Designing a nanobody against a Lactococcus transcriptional regulator

The target is a transcriptional regulator from Lactococcus, possibly a single domain of it: MIKIYYNSSNHSSQKAIKWFEAKGLEVSIKKIKQISKEDLVYILFLSNNGFEDIYKRNVRIYFKKHMEKMDKMDFNDTVDFILKHTELLKTPILIDKNKLMIGFNAEEIRKFIPKNHRKYRE

The starting nanobody, numbered sequentially rather than by an antibody scheme: QVQLVETGGGLVQAGGSLRLSCAASGNISSIDILGWYRQAPGKQRELVAAITIDGFTGYADSVQGRFTISRDNAKNAVYLQMNSLTPEDTAVYFCNAKRFSRGRGRSSNNYWGQGTQVTVSS

Folding the sequences together gives this model.
Amino acid sequence: MIKIYYNSSNHSSQKAIKWFEAKGLEVSIKKIKQISKEDLVYILFLSNNGFEDIYKRNVRIYFKKHMEKMDKMDFNDTVDFILKHTELLKTPILIDKNKLMIGFNAEEIRKFIPKNHRKYRE
Amino acid sequence: QVQLVETGGGLVQAGGSLRLSCAASGNISSIDILGWYRQAPGKQRELVAAITIDGFTGYADSVQGRFTISRDNAKNAVYLQMNSLTPEDTAVYFCNAKRFSRGRGRSSNNYWGQGTQVTVSS
């Protein structure tokens, strides 16, 4: 099942949710602050650049002091820090099997359409 | 620098098993994630399995339940046990090691082995 981690005040999150509703696709919708450690680590497995891909743009300005400390943290400490500070993360984050989308992209979101759904809707 | 050497590939009949090994050398203390990717002719390289330094694992759906990733920290090695192989598993398998920046600098180091061929005959 497609899982969407969202922030209700985030325009891109709203666009992604409405896109799946318009397509009639069932999705699991969760607030970003409810992200599990297992899902966060799996997102990192799928990402090209790890933490850089999932952090909000300009997170440096927002958390300058914490970012300096975080450069010294090991991987597990960094993951645990992010889980306590989920406001650092881009939204939405979409996961289905090996498919990942971070932020809204109108072209990439199409990869989440199931094969049999595409047969009738493309 | 990190060097990765894969062994254990070869030709096997469908239903058979292989065990891939990857020996890591160099500055390995900074590695966050070890993994296996594969690439079949004409296809994109895809994640097969990955493991973090603290033991979290993740698998592609196509191999879940058939493949097992493990690591031996004393030998600086990562393994992929592949069971119930099918011709669709035929690919070059690559060992991968990643270090992610925690902060805003150069965010990742991404190391690849040269690959080992796995061929599954029908």
């Amino acid at each position: 099942m497609i899982k969407i981690y969202y922030n209700s005040s985030n325009h891109s999150s709203q666009k992604a949710i409405k896109w799946f509703e318009a397509k009639g696709l069932e999705v699991s919708i969760k607030k970003i602050k409810q992200i599990s450690k297992e899902d966060l680590v799996y997102i990192l497995f799928l990402s090209n650049n790890g933490f850089e891909d999932i952090y909000k743009r300009n997170v440096r300005i927002y958390f300058k002091k914490h970012m300096e400390k975080m450069d010294k943290m090991d991987f597990n400490d960094t993951v645990d820090f992010i889980l306590k500070h989920t406001e650092l993360l881009k939204t939405p984050i979409l996961i289905d099997k090996n498919k990942l989308m971070i932020g809204f992209n109108a072209e990439e979101i199409r990869k989440f359409i199931p094969k049999n759904h595409r047969k009738y809707r493309e | 620098q990190v060097q990765l050497v894969e062994t254990g590939g070869g030709l096997v009949q469908a239903g058979g098993s292989l065990r891939l090994s990857c020996a890591a050398s160099g500055n390995i203390s900074s590695i966050d994630i070890l993994g296996w990717y594969r690439q079949a002719p004409g296809k994109q390289r895809e994640l097969v399995a990955a493991i973090t330094i603290d033991g979290f694992t993740g698998y592609a759906d196509s191999v879940q339940g058939r493949f097992t990733i493990s690591r031996d920290n004393a030998k600086n090695a990562v393994y992929l046990q592949m069971n119930s192989l099918t011709p669709e598993d035929t690919a070059v398998y690559f060992c991968n090691a990643k270090r992610f920046s925690r902060g805003r600098g150069r965010s990742s180091n991404n190391y690849w082995g040269q690959g080992t061929q796995v061929t599954v005959s029908s």

All structures and binding effects described here are computed, and none has been measured.

Trial 1 is I33L, in CDR1. If it goes ahead, the baseline is predicted to be the better binder. Both side chains rest against target F45 and F75, and the variant adds a backbone hydrogen bond from binder G103 to target R60. These contacts do not explain the loss, though isoleucine's branching close to the backbone may fit the two rings better.

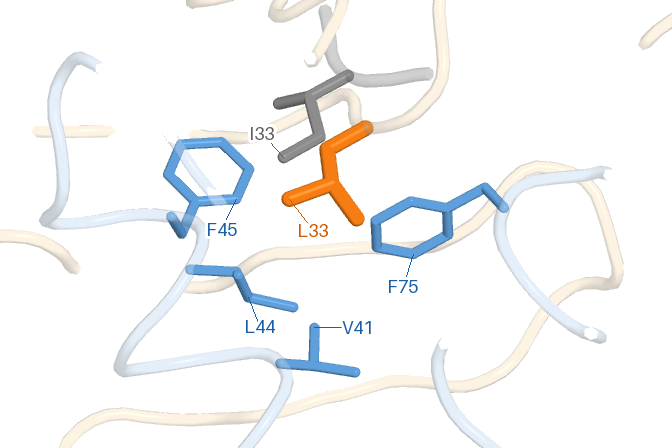
I33L near target V41, L44, F45 and F75, with the old side chain gray, the new one orange and target residues blue. Here and below, any dashes link polar atoms that lie close in one sampled model; the text goes by what most predictions agree on, which may be fewer bonds.

Trial 2 is F56Y, in CDR2. The binder ends up with about the same predicted affinity. Phenylalanine lies against target K37 and V41, while tyrosine keeps only K37. Elsewhere, binder E46 gains a hydrogen bond to target N98. The site appears to tolerate a hydroxyl without rewarding it, and F56 stays.

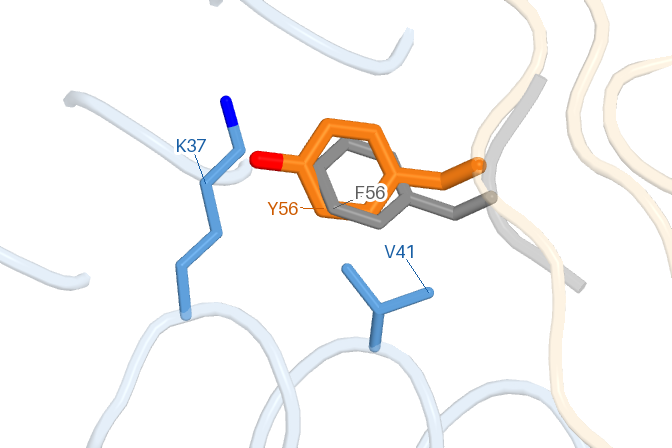
F56Y with target K37 and V41.

Trial 3 is D32S, in CDR1. With it in place, the binder is expected to underperform the baseline. Serine contacts target F75 as aspartate does. Binder E46 and L47 gain hydrogen bonds to target N98, and binder R102 meets target M73, but binder F100 loses target N49. Aspartate may help hold the neighboring loops in position, so D32 is kept.

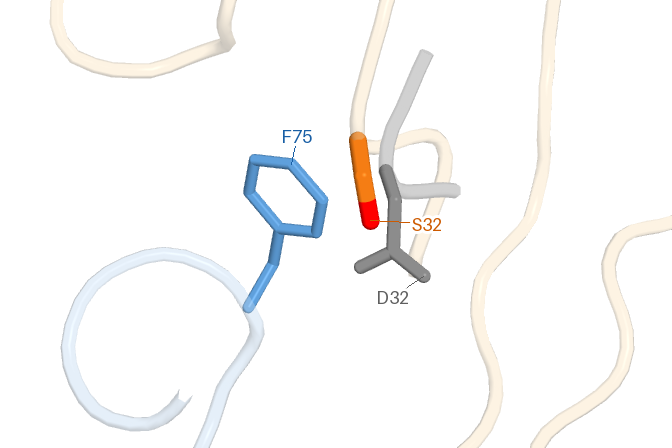
D32S with target F75.

Trial 4 is I33Y. This variant is predicted to lose a great deal of affinity. Isoleucine touches both target F45 and F75, whereas tyrosine retains only F45. Binder L47 picks up target F45, but binder F100 again loses target N49. Together with I33L, this suggests a hydrophobic site that is particular about shape and poorly suited to a large ring with a polar tip.

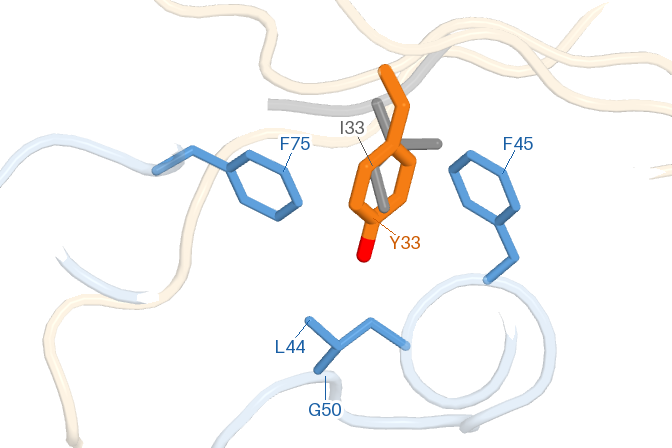
I33Y with target L44, F45, G50 and F75.

Trial 5 is A50M, in CDR2. If it is adopted, the baseline is expected to be by far the better binder. Alanine sits against target F45, and methionine extends to V41 and Y42 as well. The added contacts probably reflect crowding: a methyl group lets this target helix come close, while a longer chain has to be squeezed in.

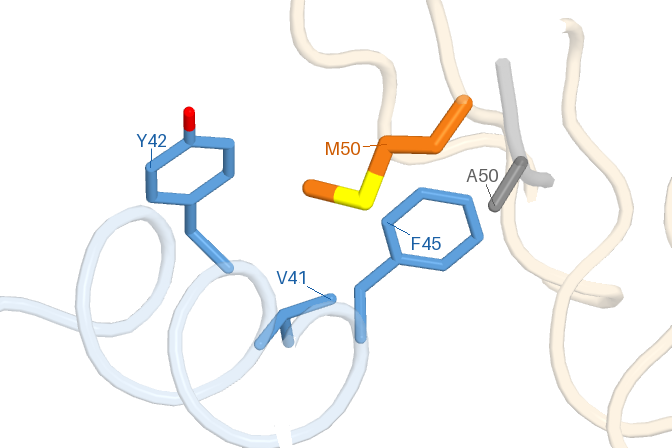
A50M with target V41, Y42 and F45.

Trial 6 is R106G, in CDR3. Here the binder ends up binding better in the prediction. Neither residue has a lasting contact with the target, but the neighbors change. The backbone of binder G103 now hydrogen-bonds to target R60, and that of binder R104 to target R60 and D71. Glycine may let the loop bend into this position, and removing a positive charge may ease its approach to target R60. R106G becomes part of the baseline.

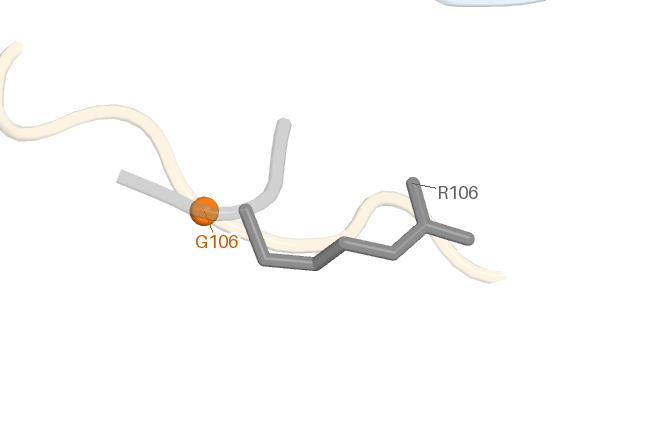
R106G, with no target residue close enough to draw.

Trial 7 is S108A, also in CDR3. With this mutation, the binder is predicted to fall short of the new baseline. Serine only grazes target N49, and alanine sits more firmly against it. That contact does not account for the loss, although the hydroxyl may suit the polar surroundings or support the loop. S108 remains.

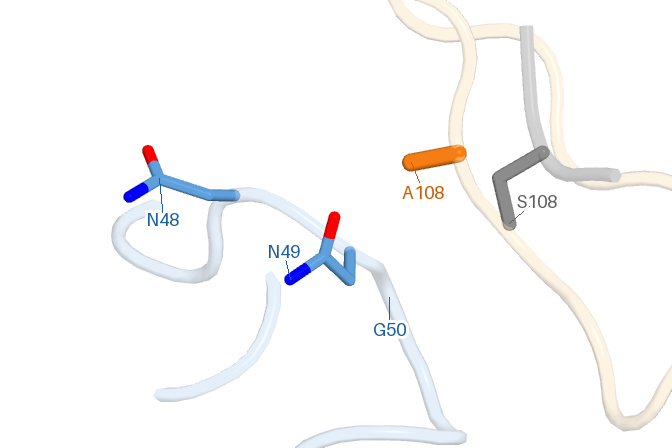
S108A with target N48, N49 and G50.

Trial 8 is R104A. The variant is expected to keep roughly the affinity of the baseline. Arginine's salt bridge to target D71 disappears, but the backbone hydrogen bonds to target R60 and D71 survive, and binder R102 gains contact with target M70. The backbone therefore seems to matter more than the charge at this position. With no clear gain, R104 stays.

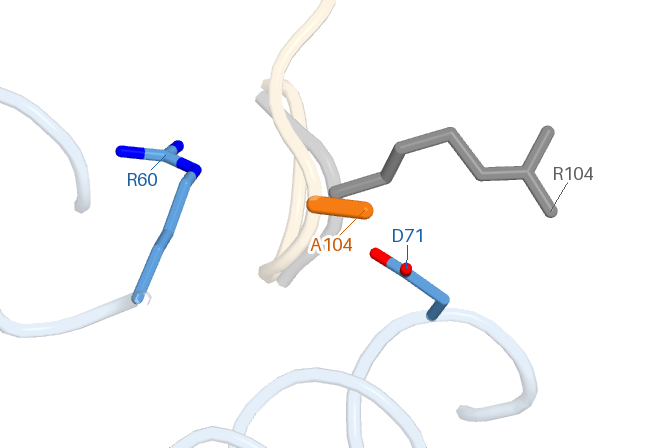
R104A with target R60 and D71.

Trial 9 is G58K, in CDR2. If it is made, the baseline is predicted to bind better than the variant. Glycine just brushes target F45, while lysine lies against Y42 and F45. Binder I53 gains target F75, but binder I33 loses it, binder L47 loses target L46, and binder Y37 loses its hydrogen bond to the target F45 backbone. A long, charged side chain beside these rings appears to unseat the surrounding interface.

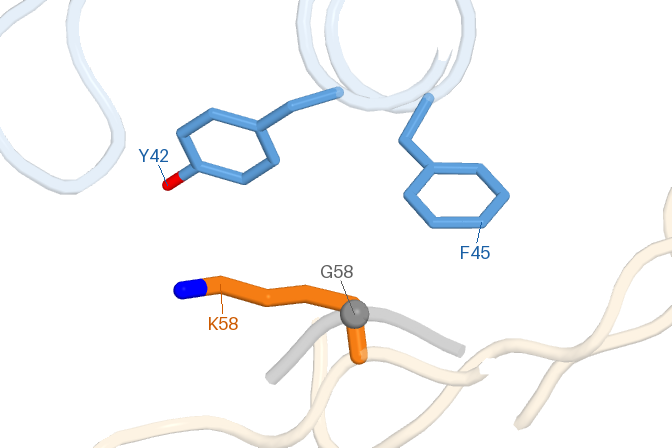
G58K with target Y42 and F45.

Trial 10 repeats I33L, now alongside R106G. The binder ends up with much weaker predicted binding. In this baseline, isoleucine touches target L44, F45 and F75, and leucine holds only F45. Binder R102 also loses target D74. Since the two isomers have the same size and similar hydrophobicity, shape is the likely cause, and I33 is retained.

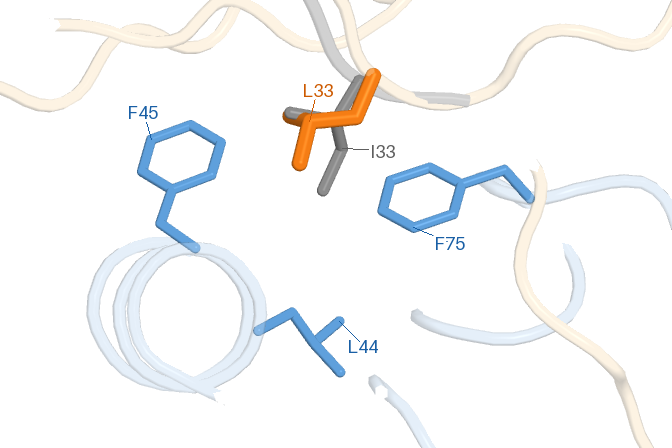
I33L with target L44, F45 and F75.

Trial 11 is I51L, in CDR2. With it in place, the binder is expected to roughly match the baseline. Either residue makes only glancing contact with target F45, and binder R102 gains target M70. The swap that is costly at position 33 seems harmless here, probably because this side chain has little part in the interface. It is not carried forward.

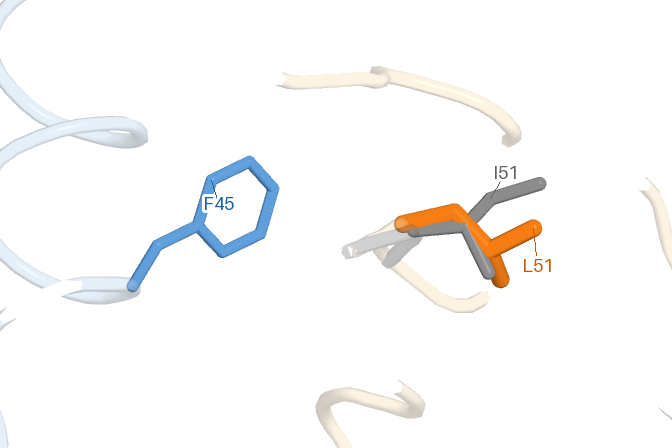
I51L with target F45.

Trial 12 is Y59L, in CDR2. This variant is predicted to retain about the same affinity. Tyrosine and leucine both merely skim target Y42, and no other contact changes. The ring and hydroxyl appear to contribute little to binding, and the baseline is unchanged.

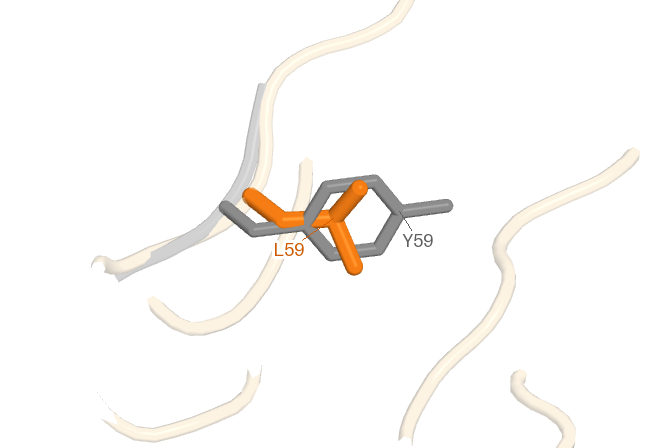
Y59L, with no target residue near enough to show.

Trial 13 is G105T, in CDR3. If it goes ahead, the baseline is expected to be about matched as a binder. Glycine lightly touches target E52 and R60, whereas threonine makes a backbone hydrogen bond to target D71. Binder R102 and R104 gain target M70 and M67 respectively, and the backbone of binder L47 bonds to target N98. The loop seems to find a different but equivalent fit, and G105 stays.

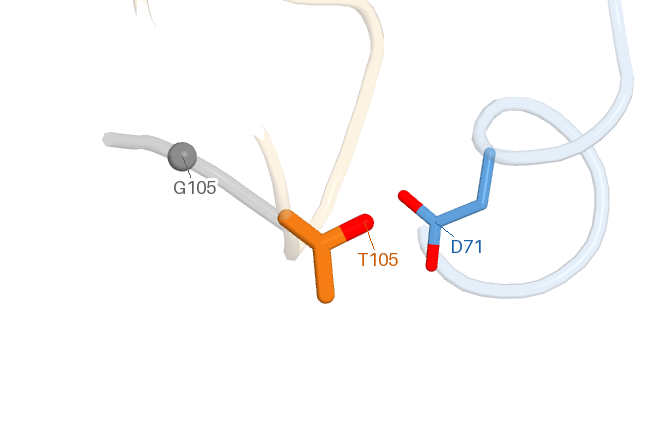
G105T with target D71, the old binder laid onto the new pose.

Trial 14 is F56Q. The binder ends up binding about as well as before, by prediction. The ring's contact with target K37 and V41 gives way to faint contact with K37, V41 and F45. Binder L47 gains target F45, while binder G103 loses its backbone hydrogen bond to target D71. As with F56Y, the position appears permissive, but the mutation offers no reason to replace F56.

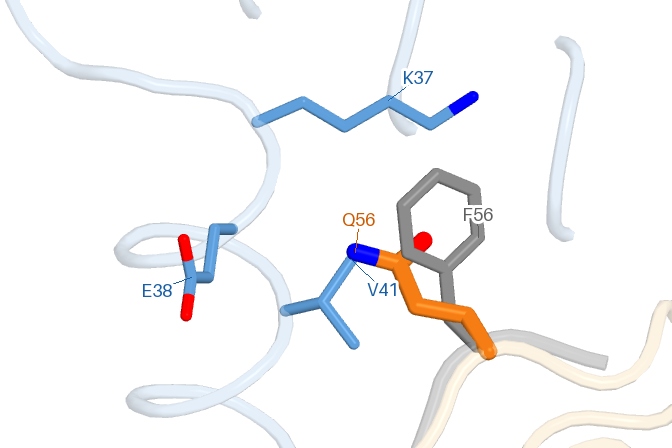
F56Q with target K37, E38 and V41.

Trial 15 is A50W. With this mutation, the binder is predicted to underperform the baseline. Like methionine, tryptophan reaches beyond target F45 to V41 and Y42. Binder Y37 and L47 come to rest against target F45, and L47 bonds to target N98. However, Y37 loses its hydrogen bond to the F45 backbone, binder T52 loses F45, and binder D61 loses target K97. Both larger residues seem to disturb a fit that alanine allows, so A50 stays.

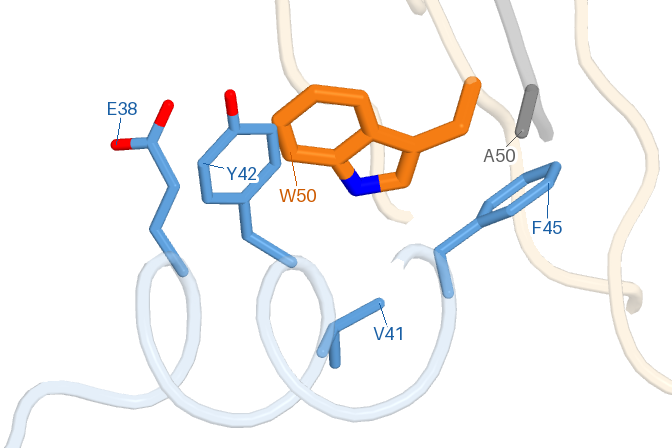
A50W with target E38, V41, Y42 and F45.

Trial 16 is K98I, in CDR3. The variant is expected to lose affinity sharply. Lysine only just reaches target S47, and isoleucine has no stable target contact. Further along the loop, binder R102 loses its backbone hydrogen bond to target Y55 and its contact with target D74. The size of the loss suggests that lysine helps position CDR3 in a way that a shorter, branched, nonpolar residue cannot. K98 is kept.

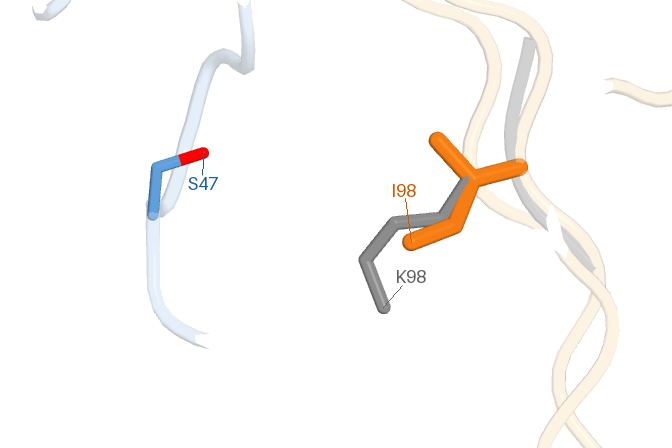
K98I with target S47.

Trial 17 is L34M, in CDR1. If it is adopted, the baseline is predicted to be outperformed. Neither residue contacts the target consistently. However, binder K98 gains hydrogen bonds to the backbone of target F45 and S47, and the backbone of binder L47 bonds to target N98, while binder D61 loses target K97. The flexible methionine may adjust the nanobody's internal packing so that these polar groups line up. L34M is carried forward.

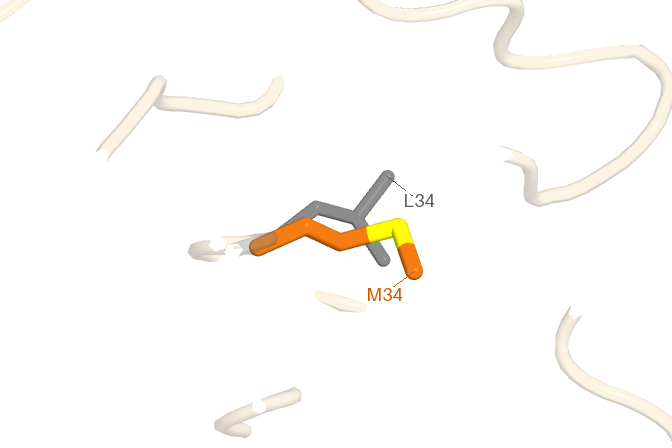
L34M, with no target residue within drawing range.

The best design combines R106G and L34M and is predicted to bind far better than the start, with a confidently modelled interface: QVQLVETGGGLVQAGGSLRLSCAASGNISSIDIMGWYRQAPGKQRELVAAITIDGFTGYADSVQGRFTISRDNAKNAVYLQMNSLTPEDTAVYFCNAKRFSRGRGGSSNNYWGQGTQVTVSS

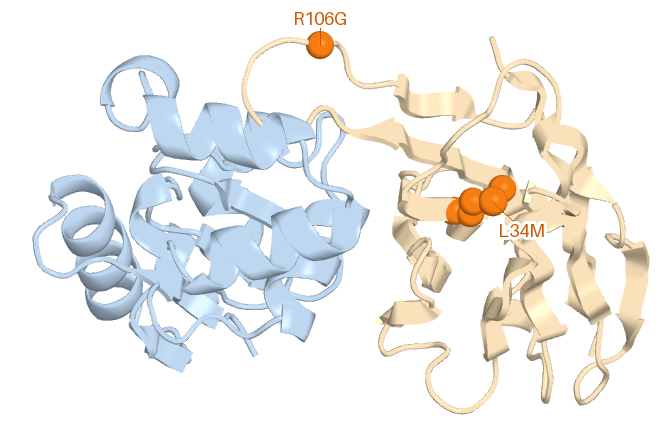
The whole final complex, with the target pale blue, the binder pale orange and the side chains that differ from the start as orange spheres.

The predictions favor a binder that fits closely around target F45, F75 and L44. Binder I33 touches all of these and is preferred over leucine or tyrosine. Binder D32 lies against target F75 and does better than serine. Beside target F45, the preference is for very small residues, binder A50 and G58. Binder T52 spans target F45 and F75, and binder F100 covers target L44 and N49 through F51, though neither position was varied.

Around this hydrophobic center, the models favor hydrogen bonds involving backbone atoms. Binder Y37 and K98 bond to the target backbone at F45, with K98 also reaching S47, and the backbone of binder L47 bonds to target N98. In CDR3, binder R102 bonds to target Y55 and M73 and lies along M70, D74, F75 and T78, while the backbone of binder G103 and R104 engages the target's R60 and D71. Methionine at binder position 34 and glycine at 106 appear to support this arrangement indirectly, and serine is preferred to alanine at 108.

Binder positions 51, 56, 59, 104 and 105 accept the substitutions tried with little predicted effect. The changes to avoid are reshaping I33, adding bulk at A50 or G58, and making K98 hydrophobic, as each weakens predicted binding even when new contacts appear.